The target is a DUF306 domain-containing protein with this sequence: MIKLTSLFLAIALTTQCSQDETLRAYGAADRLWRLQELNGVTFSADTQLSFPEKEQVTVQGPCNRMSGTNKLPYPWFSFTLKSSTKKACPDLSQENIVIDALNNATLVEILNDVMILSNTEDLNMVFRAVD

The starting design is an 88-residue minibinder: MSIEEVEELIRAAKRQKTIYEARVKLYQYFIGKIKEKQEEEGGSSPEDEMDIMENSMEIEILEMLIEILEMIIETLEMIIEILEMMAQ

Computed backbone of the complex, before any changes:
Amino acid sequence: MIKLTSLFLAIALTTQCSQDETLRAYGAADRLWRLQELNGVTFSADTQLSFPEKEQVTVQGPCNRMSGTNKLPYPWFSFTLKSSTKKACPDLSQENIVIDALNNATLVEILNDVMILSNTEDLNMVFRAVD
Amino acid sequence: MSIEEVEELIRAAKRQKTIYEARVKLYQYFIGKIKEKQEEEGGSSPEDEMDIMENSMEIEILEMLIEILEMIIETLEMIIEILEMMAQ
């Protein structure tokens, strides 16, 4: 009896009628997100994410501007790189570390001006909004 | 209840569980930043003592929220198990 009642309550809480499950709808829209930390260590090479359209991800790295997609609904994340400029600069190795990390991210959370990309292992990327 | 309806409920419950798991990670991040700030500011002025007390209260609130979320996550795990048995 009690377990069945809890089941119905939990089901009701999970049956939201939302057609916009995108990361943009949950707080990413119209903001630039600067990478602050990678796996608990301050990340100094200037890197910014933005989400200009549904399913679109733009990455401004220290060397290159990159475009890709995330087609998963919040709270899941799966970055797929589609295009990139091909400039070399001193921080190219740091840029490659970021792209590697983005390719391994599977989870996203946003609260206020903080966005965290992570996975079920040890990846943790912390961004702050640059308003 | 049809098997398709049960499968939709499973998906929705798993999504909600994942949302709470991501929120726990975010709260853990905030706790870590508050603790780092305390370690850097180790002064003893009256203003510093007030900041330390406020930070400790924030950590306790965040820890309590994490405990609540973890209880909800456990409940969702049980609900998902029941729904998966119904889908067989």
């Amino acid at each position: 009896m009690i377990k069945l009642t809890s089941l119905f309550l939990a089901i009701a809480l999970t049956t939201q009628c939302s057609q916009d499950e995108t990361l943009r709808a949950y707080g990413a829209a119209d903001r630039l997100w600067r990478l602050q930390e990678l796996n608990g260590v301050t990340f100094s090479a200037d890197t910014q994410l933005s989400f200009p359209e549904k399913e679109q991800v733009t990455v401004q790295g220290p060397c290159n501007r990159m475009s890709g997609t995330n087609k998963l609904p919040y709270p899941w994340f799966s970055f797929t790189l589609k295009s990139s400029t091909k400039k070399a600069c001193p921080d190219l190795s740091q840029e490659n570390i970021v792209i590697d990390a983005l390719n391994n991210a599977t989870l996203v959370e946003i609260l206020n001006d903080v966005m965290i990309l992570s996975n079920t292992e040890d990846l943790n990327m912390v961004f702050r909004a640059v308003d | 209840m049809s098997i398709e309806e049960v499968e939709e409920l499973i998906r929705a419950a798993k999504r909600q569980k994942t949302i709470y798991e991501a929120r726990v990670k975010l709260y853990q991040y905030f706790i870590g930043k508050i603790k780092e700030k305390q370690e850097e500011e180790g002064g003893s002025s009256p203003e510093d003592e007030m900041d330390i007390m406020e930070n400790s209260m924030e950590i306790e609130i965040l820890e309590m929220l994490i405990e609540i979320l973890e209880m909800i996550i456990e409940t969702l795990e049980m609900i998902i198990e029941i729904l998966e048995m119904m889908a067989q």

The site combines target strands, carrying hydrophobic L111, V114, I116 and V126 and acidic E37 and E109, with a loop carrying Y74, P75 and W76. Binder helix 1 spans both: R15, T18 and I19 meet the loop, while side chains from A22 to K33 lie along the strands. All structures and outcomes here come from computation, and none has been measured in an experiment.

## Mutant 1: L26I

The helix 1 swap L26I is predicted to weaken binding relative to the starting design. The leucine rests against target E109, L111 and I116, whereas the mutant cannot be placed reliably. Isoleucine branches closer to the backbone and may fit less well in this pose. Leucine stays.

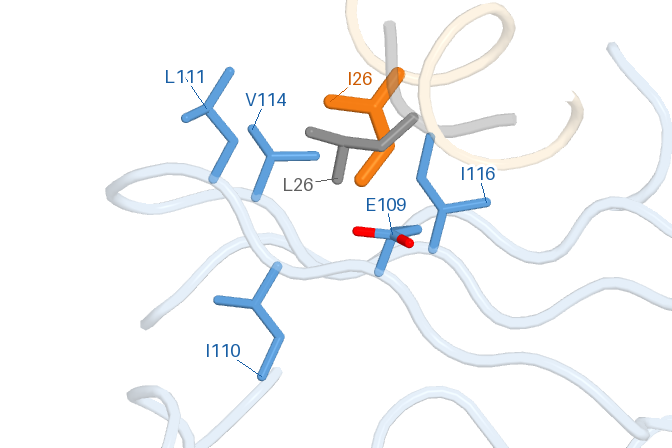
L26I is shown with the old side chain in gray, the new one in orange, and target E109, I110, L111, V114 and I116 in blue. Dashes in these pictures mark polar contacts in a single prediction; a bond that most other predictions lack is treated as absent in the text.

## Mutant 2: Y29R and I79L

With Y29R in helix 1 and I79L in helix 2, computed binding goes down. Binder Y29 covers target V114, I116 and V126, while I79 has no consistent contact. A charge on that hydrophobic patch is the likelier cause, but the swaps are not separated and the new pose is uncertain. Neither is kept.

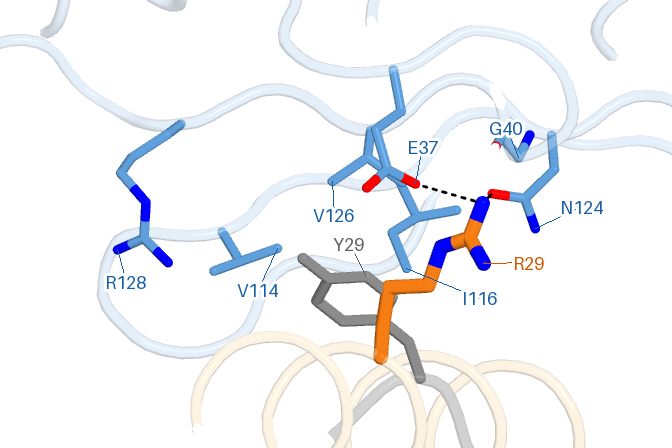
Y29R is shown with target residues including E37, V114, I116 and V126.

## Mutant 3: I19Y

I19Y, in helix 1, is predicted to destabilize the complex and is dropped. The isoleucine lies against target Y74 and P75. A rigid aromatic ring may be hard to accommodate beside this loop, though there is no dependable pose to confirm it.

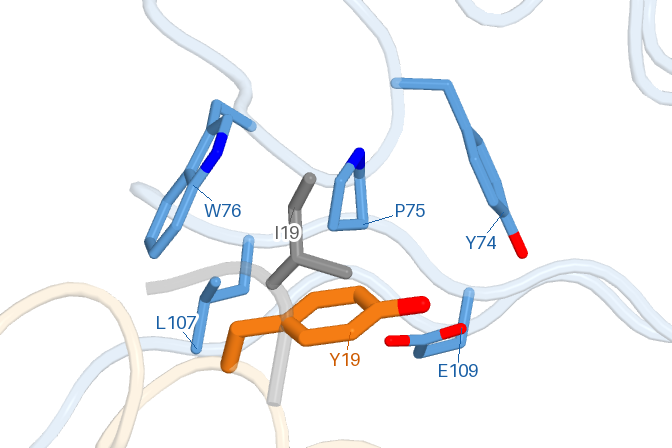
I19Y appears beside target Y74, P75, W76, L107 and E109.

## Mutant 4: A22H

A22H, also in helix 1, is predicted to diminish binding. The alanine's methyl group sits against target E109, and with histidine the binder's placement becomes unclear. The ring may need more room than exists between helix and strand. The starting design remains the running best.

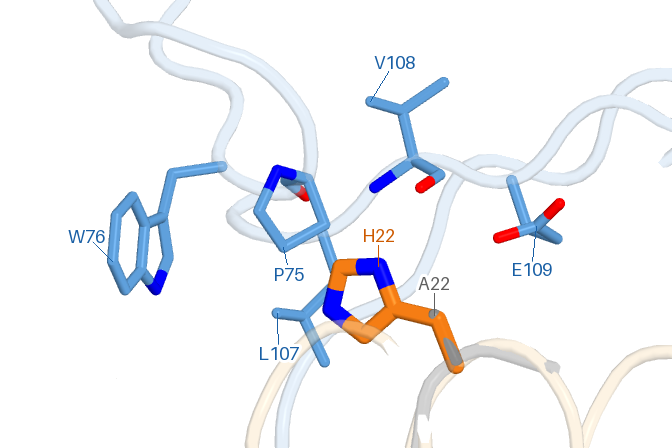
A22H is laid onto the earlier design's pose, with target P75, W76, L107, V108 and E109.

## Mutant 5: A22G

A22G, at the same position, is predicted to boost binding greatly. Glycine only grazes target E109, and the pose shifts. Binder R15 gains a salt bridge with target E21, R23 settles against target L111, and L26 reaches target I110. In exchange, R23 loses its salt bridge with target E109, and K25 its hydrogen bond to the backbone of target N119.

Glycine usually costs a helix some stability, but removing the methyl group seems to let this one seat better along the site. This mutant becomes the running best.

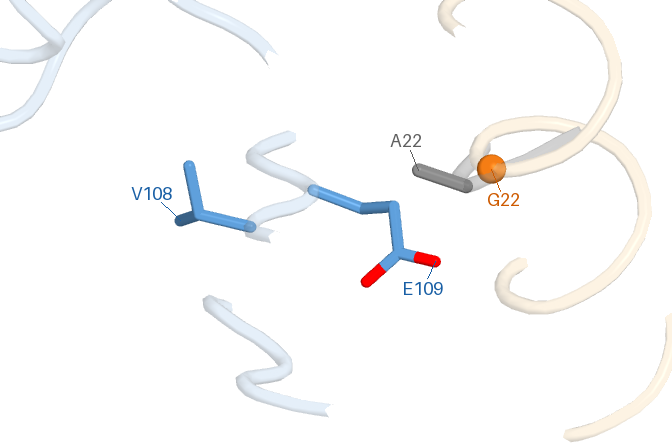
A22G is shown next to target V108 and E109.

## Mutant 6: K25R

Computed binding goes up with K25R in helix 1. In the running best, the lysine forms a salt bridge with target E109 and a hydrogen bond to target S118, whereas arginine merely brushes target L107 and S118. The pose shifts again, bringing binder I72 against target S6 and L9. These contacts do not clearly explain the gain. K25R is carried forward with A22G.

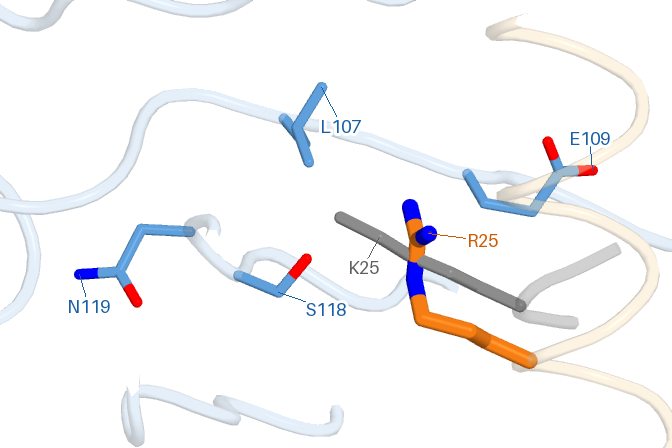
K25R is shown among target L107, E109, S118 and N119.

## Mutant 7: I19K and Y27K

Together, the helix 1 swaps I19K and Y27K are predicted to weaken binding. K19 keeps the isoleucine's packing against target Y74 and P75, but K27 nearly loses the tyrosine's contact with target L111. Binder R15 gains contact with target P75, and I72 leaves target S6. Reduced cover of L111 is a plausible cause, though neither swap is tested alone. The pair is dropped.

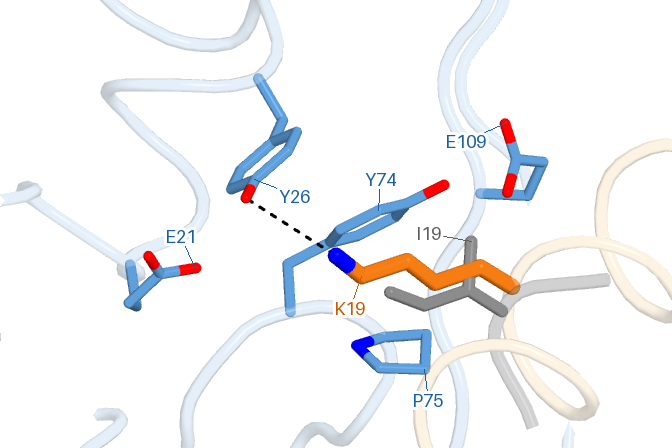
I19K appears with target E21, Y26, Y74, P75 and E109.

## Mutant 8: I68V

I68V, in helix 2, leaves computed binding about the same. The isoleucine's faint contact with target L9 disappears, as does that of binder I72 with target S6, suggesting that neither matters much. The running best is unchanged.

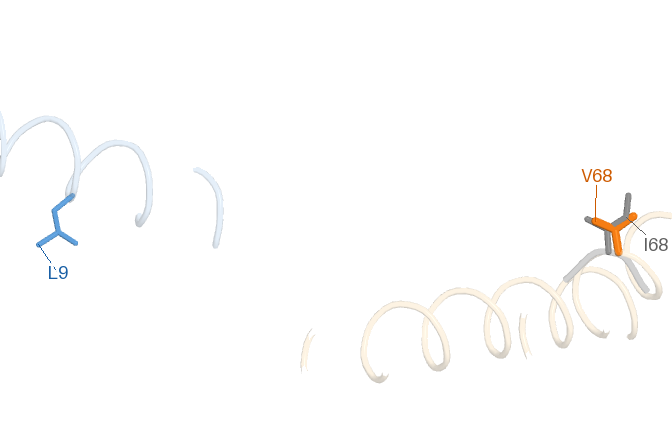
I68V is shown near target L9.

## Mutant 9: G22K

G22K, in helix 1, is predicted to destabilize the complex severely. Glycine sits just within reach of target E109, and the mutant has no reliable pose. Although lysine could in principle pair with that glutamate, lack of space probably outweighs any attraction. Glycine stays.

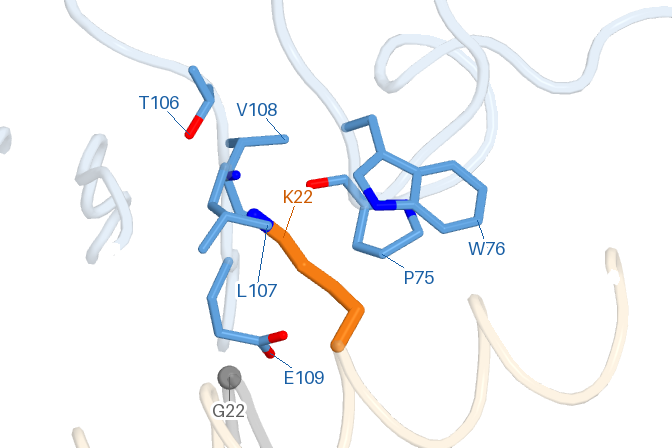
G22K is laid onto the earlier design's pose, with target P75, W76 and T106 through E109.

## Mutant 10: R25K and F30K

Combining R25K and F30K in helix 1 sends computed binding sharply down. In the running best, R25 lightly touches target L107 and S118, and F30 covers target L111 and V114; the mutant's contacts are uncertain. R25K undoes an earlier gain of ordinary size, so the larger loss suggests a further cost from putting a charge on the hydrophobic patch. Neither swap is kept.

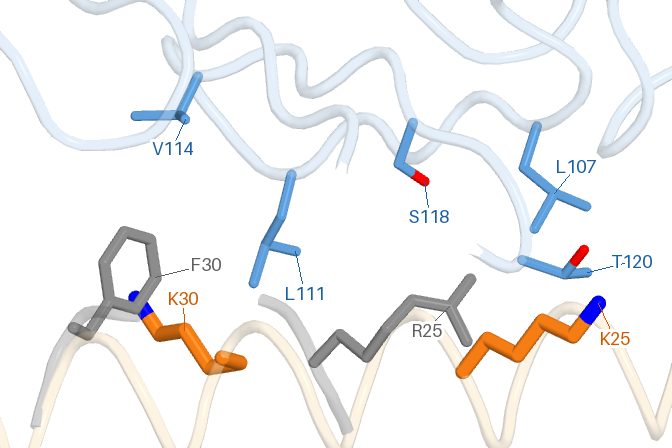
F30K and R25K are laid onto the earlier design's pose, with target L107, L111, V114, S118 and T120.

## Mutant 11: G22Y and Y29F

The helix 1 pair G22Y and Y29F is predicted to diminish binding greatly, and no trustworthy pose emerges. Binder Y29 packs against target E37, I116 and V126 and hydrogen-bonds to E37, which a phenylalanine side chain cannot do. G22Y adds a large ring beside target E109. Crowding there would match the single swaps at position 22, but Y29F may contribute. Both are discarded.

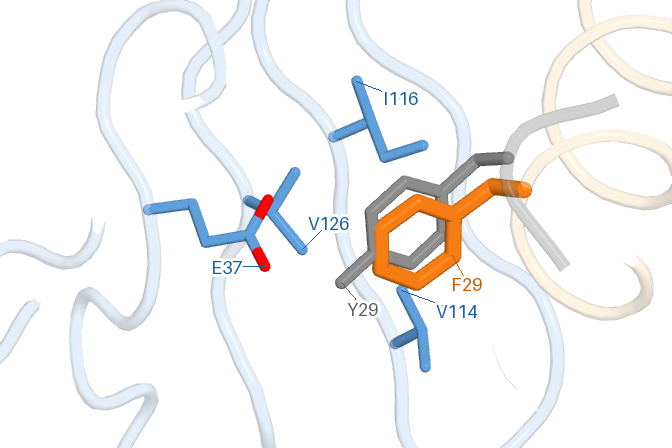
Y29F is shown with target E37, V114, I116 and V126.

## Mutant 12: L69I

Predicted binding holds roughly steady with L69I in helix 2. The leucine's contact with target L9 is lost, and binder I72 parts from target S6 and L9. This again suggests that helix 2 adds little to the interface. The swap is not adopted.

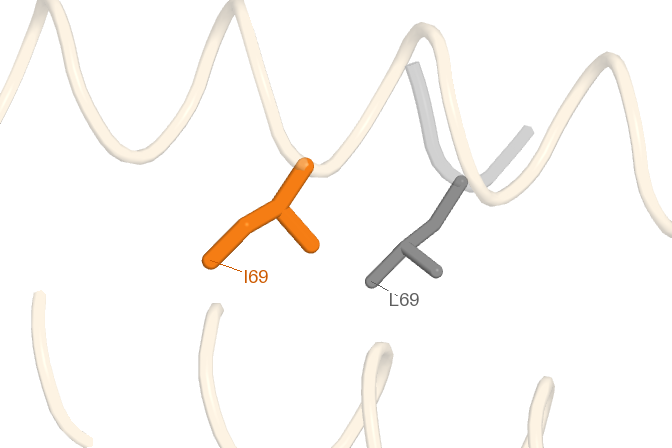
L69I is shown with the old binder laid onto the new pose and no target residue close enough to draw.

## Mutant 13: R15E

R15E, in helix 1, is predicted to weaken binding drastically. The arginine forms a salt bridge with target E21, hydrogen-bonds to target Y26 and the backbone of Y74, and leans on target W76. Glutamate is shorter, cannot donate those hydrogen bonds and would probably repel E21, which may be why the mutant cannot be placed with confidence. Arginine stays.

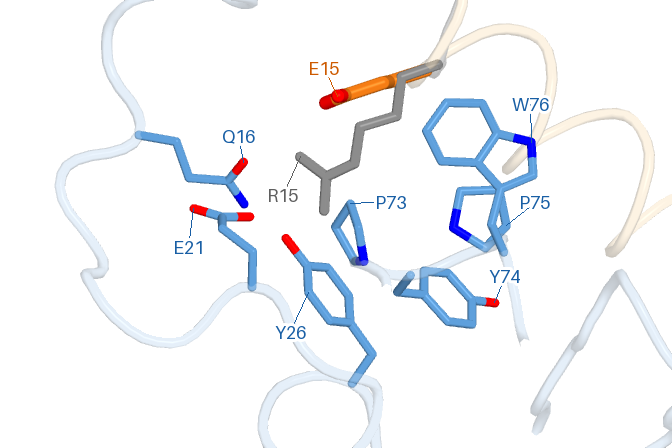
R15E is laid onto the earlier design's pose, with target residues including E21, Y26, Y74 and W76.

## Mutant 14: I72F

With I72F in helix 2, computed binding is essentially unchanged. The isoleucine touches target S6 and L9, while phenylalanine finds no lasting partner. The pose shifts and binder R15 loses its salt bridge with target E21, so that bridge alone may not account for the arginine's importance. The running best stands.

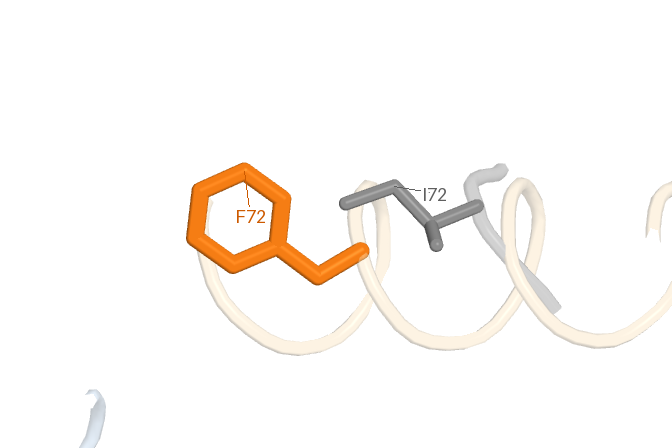
I72F is shown with the old binder laid onto the new pose and no target residue within drawing range.

## Mutant 15: R11W and I19K

R11W and I19K, both in helix 1, are together predicted to stabilize the complex. Where R11 has no consistent contact, tryptophan packs against target P73 and W76. K19 preserves the contacts with target Y74 and P75, presumably through the hydrocarbon part of its side chain. Binder R15 gains contact with target P75, while I72 leaves target S6 and L9.

Aromatic rings pack well against proline and tryptophan, making W11 a plausible source of the gain, but no mutant isolates it. Both swaps join the running best.

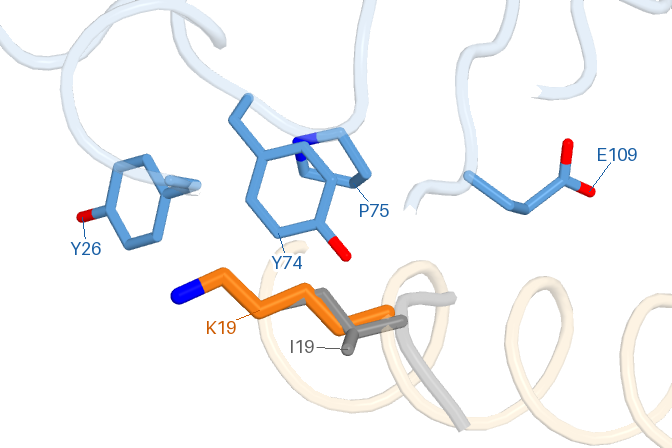
I19K is shown beside target Y26, Y74, P75 and E109.

## Mutant 16: L26I

Made on this new background, L26I has little effect on computed binding. Like leucine, isoleucine contacts target E109, I110, L111 and I116. Binder R25 gains a hydrogen bond to target S118, and Y29 trades its hydrogen bond and packing with target E37 for contact with target V114. The contrast with mutant 1 suggests that a swap's cost depends on the surrounding sequence and pose. Leucine is retained.

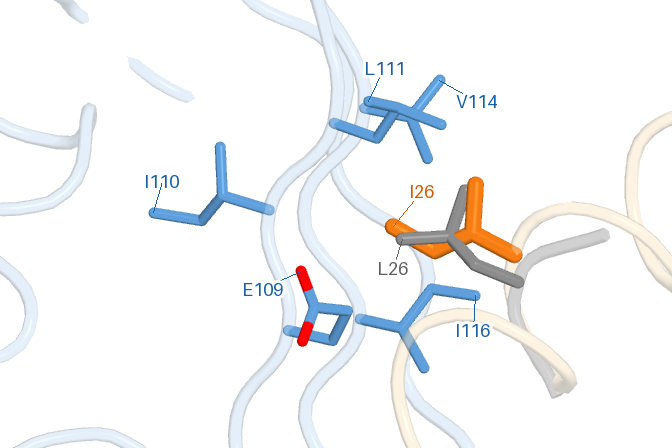
L26I appears among target E109, I110, L111, V114 and I116.

## Mutant 17: W11M and G22R

Computed binding goes down steeply with W11M and G22R in helix 1, and the pose is unresolved. W11M removes the ring that meets target P73 and W76, while G22R puts a long side chain beside target E109. Crowding at position 22 again fits, though the two effects cannot be separated. Neither swap is kept.

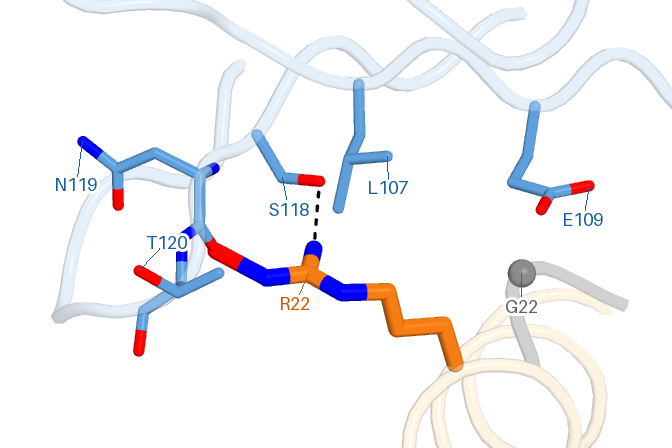
G22R is shown with target L107, E109, S118, N119 and T120.

## Mutant 18: T18S and L26F

The helix 1 swaps T18S and L26F are predicted to diminish binding. Serine keeps the threonine's contact with target W76 and adds a hydrogen bond to it, but loses target P75. F26 retains the leucine's partners and adds target V114.

As the pose shifts, binder R25 packs against target S118 and hydrogen-bonds to the backbone of target N119, but Y27 leaves target L111 and Y29 loses its hold on target E37. The losses appear to outweigh the new contacts, and either swap could be responsible. Both are dropped.

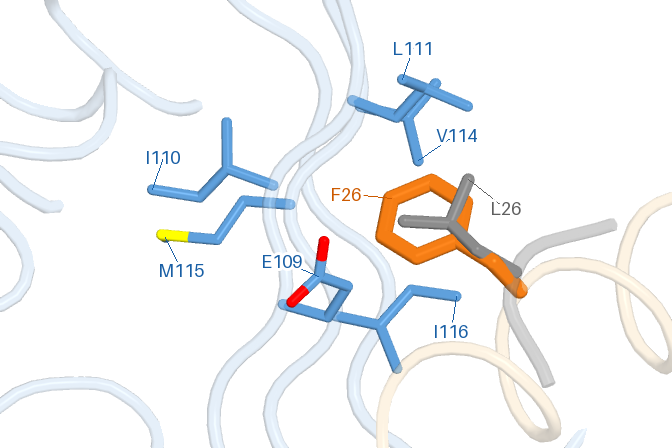
L26F is shown with target E109, I110, L111, V114, M115 and I116.

## The final design and what the target favors

The overall best is mutant 15, which carries R11W, I19K, A22G and K25R and is predicted to bind far more strongly than the starting design.

Its sequence is: MSIEEVEELIWAAKRQKTKYEGRVRLYQYFIGKIKEKQEEEGGSSPEDEMDIMENSMEIEILEMLIEILEMIIETLEMIIEILEMMAQ

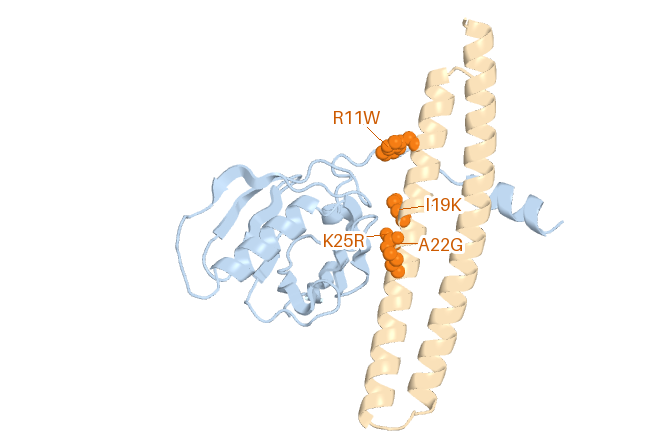
The whole final complex is shown with the target in pale blue, the binder in pale orange and the side chains that differ from the start as orange spheres.

The predictions favor a single helix engaging both the target's loop and its strands. At the loop, they favor arginine at binder position 15, whose charge and hydrogen-bond donors suit target E21, Y26 and the Y74 backbone. Around it, binder W11, T18 and K19 supply packing surface for target P73 through W76. Position 19 makes its loop contacts as either isoleucine or lysine, while tyrosine is disfavored.

In the middle, the clearest preference is for glycine at binder position 22, facing target E109. Arginine is favored over lysine at position 25, for reasons the contacts leave open.

On the strands, the predictions favor hydrophobic and aromatic side chains: binder L26, Y27, Y29 and F30 together cover target I110, L111, V114, I116 and V126. Polar contacts border this patch, with binder R23 bonding to the backbone of target I110, and binder Y29 and K33 engaging target E37. R23 and K33 are never swapped, so their value rests on modelled contacts alone.

The helix 2 swaps tested singly make little predicted difference. The predictions argue most strongly against bulk at position 22 and a negative charge at 15. Less certainly, because the evidence comes from paired swaps, they also argue against replacing the aromatics at 27, 29 and 30 with charged side chains.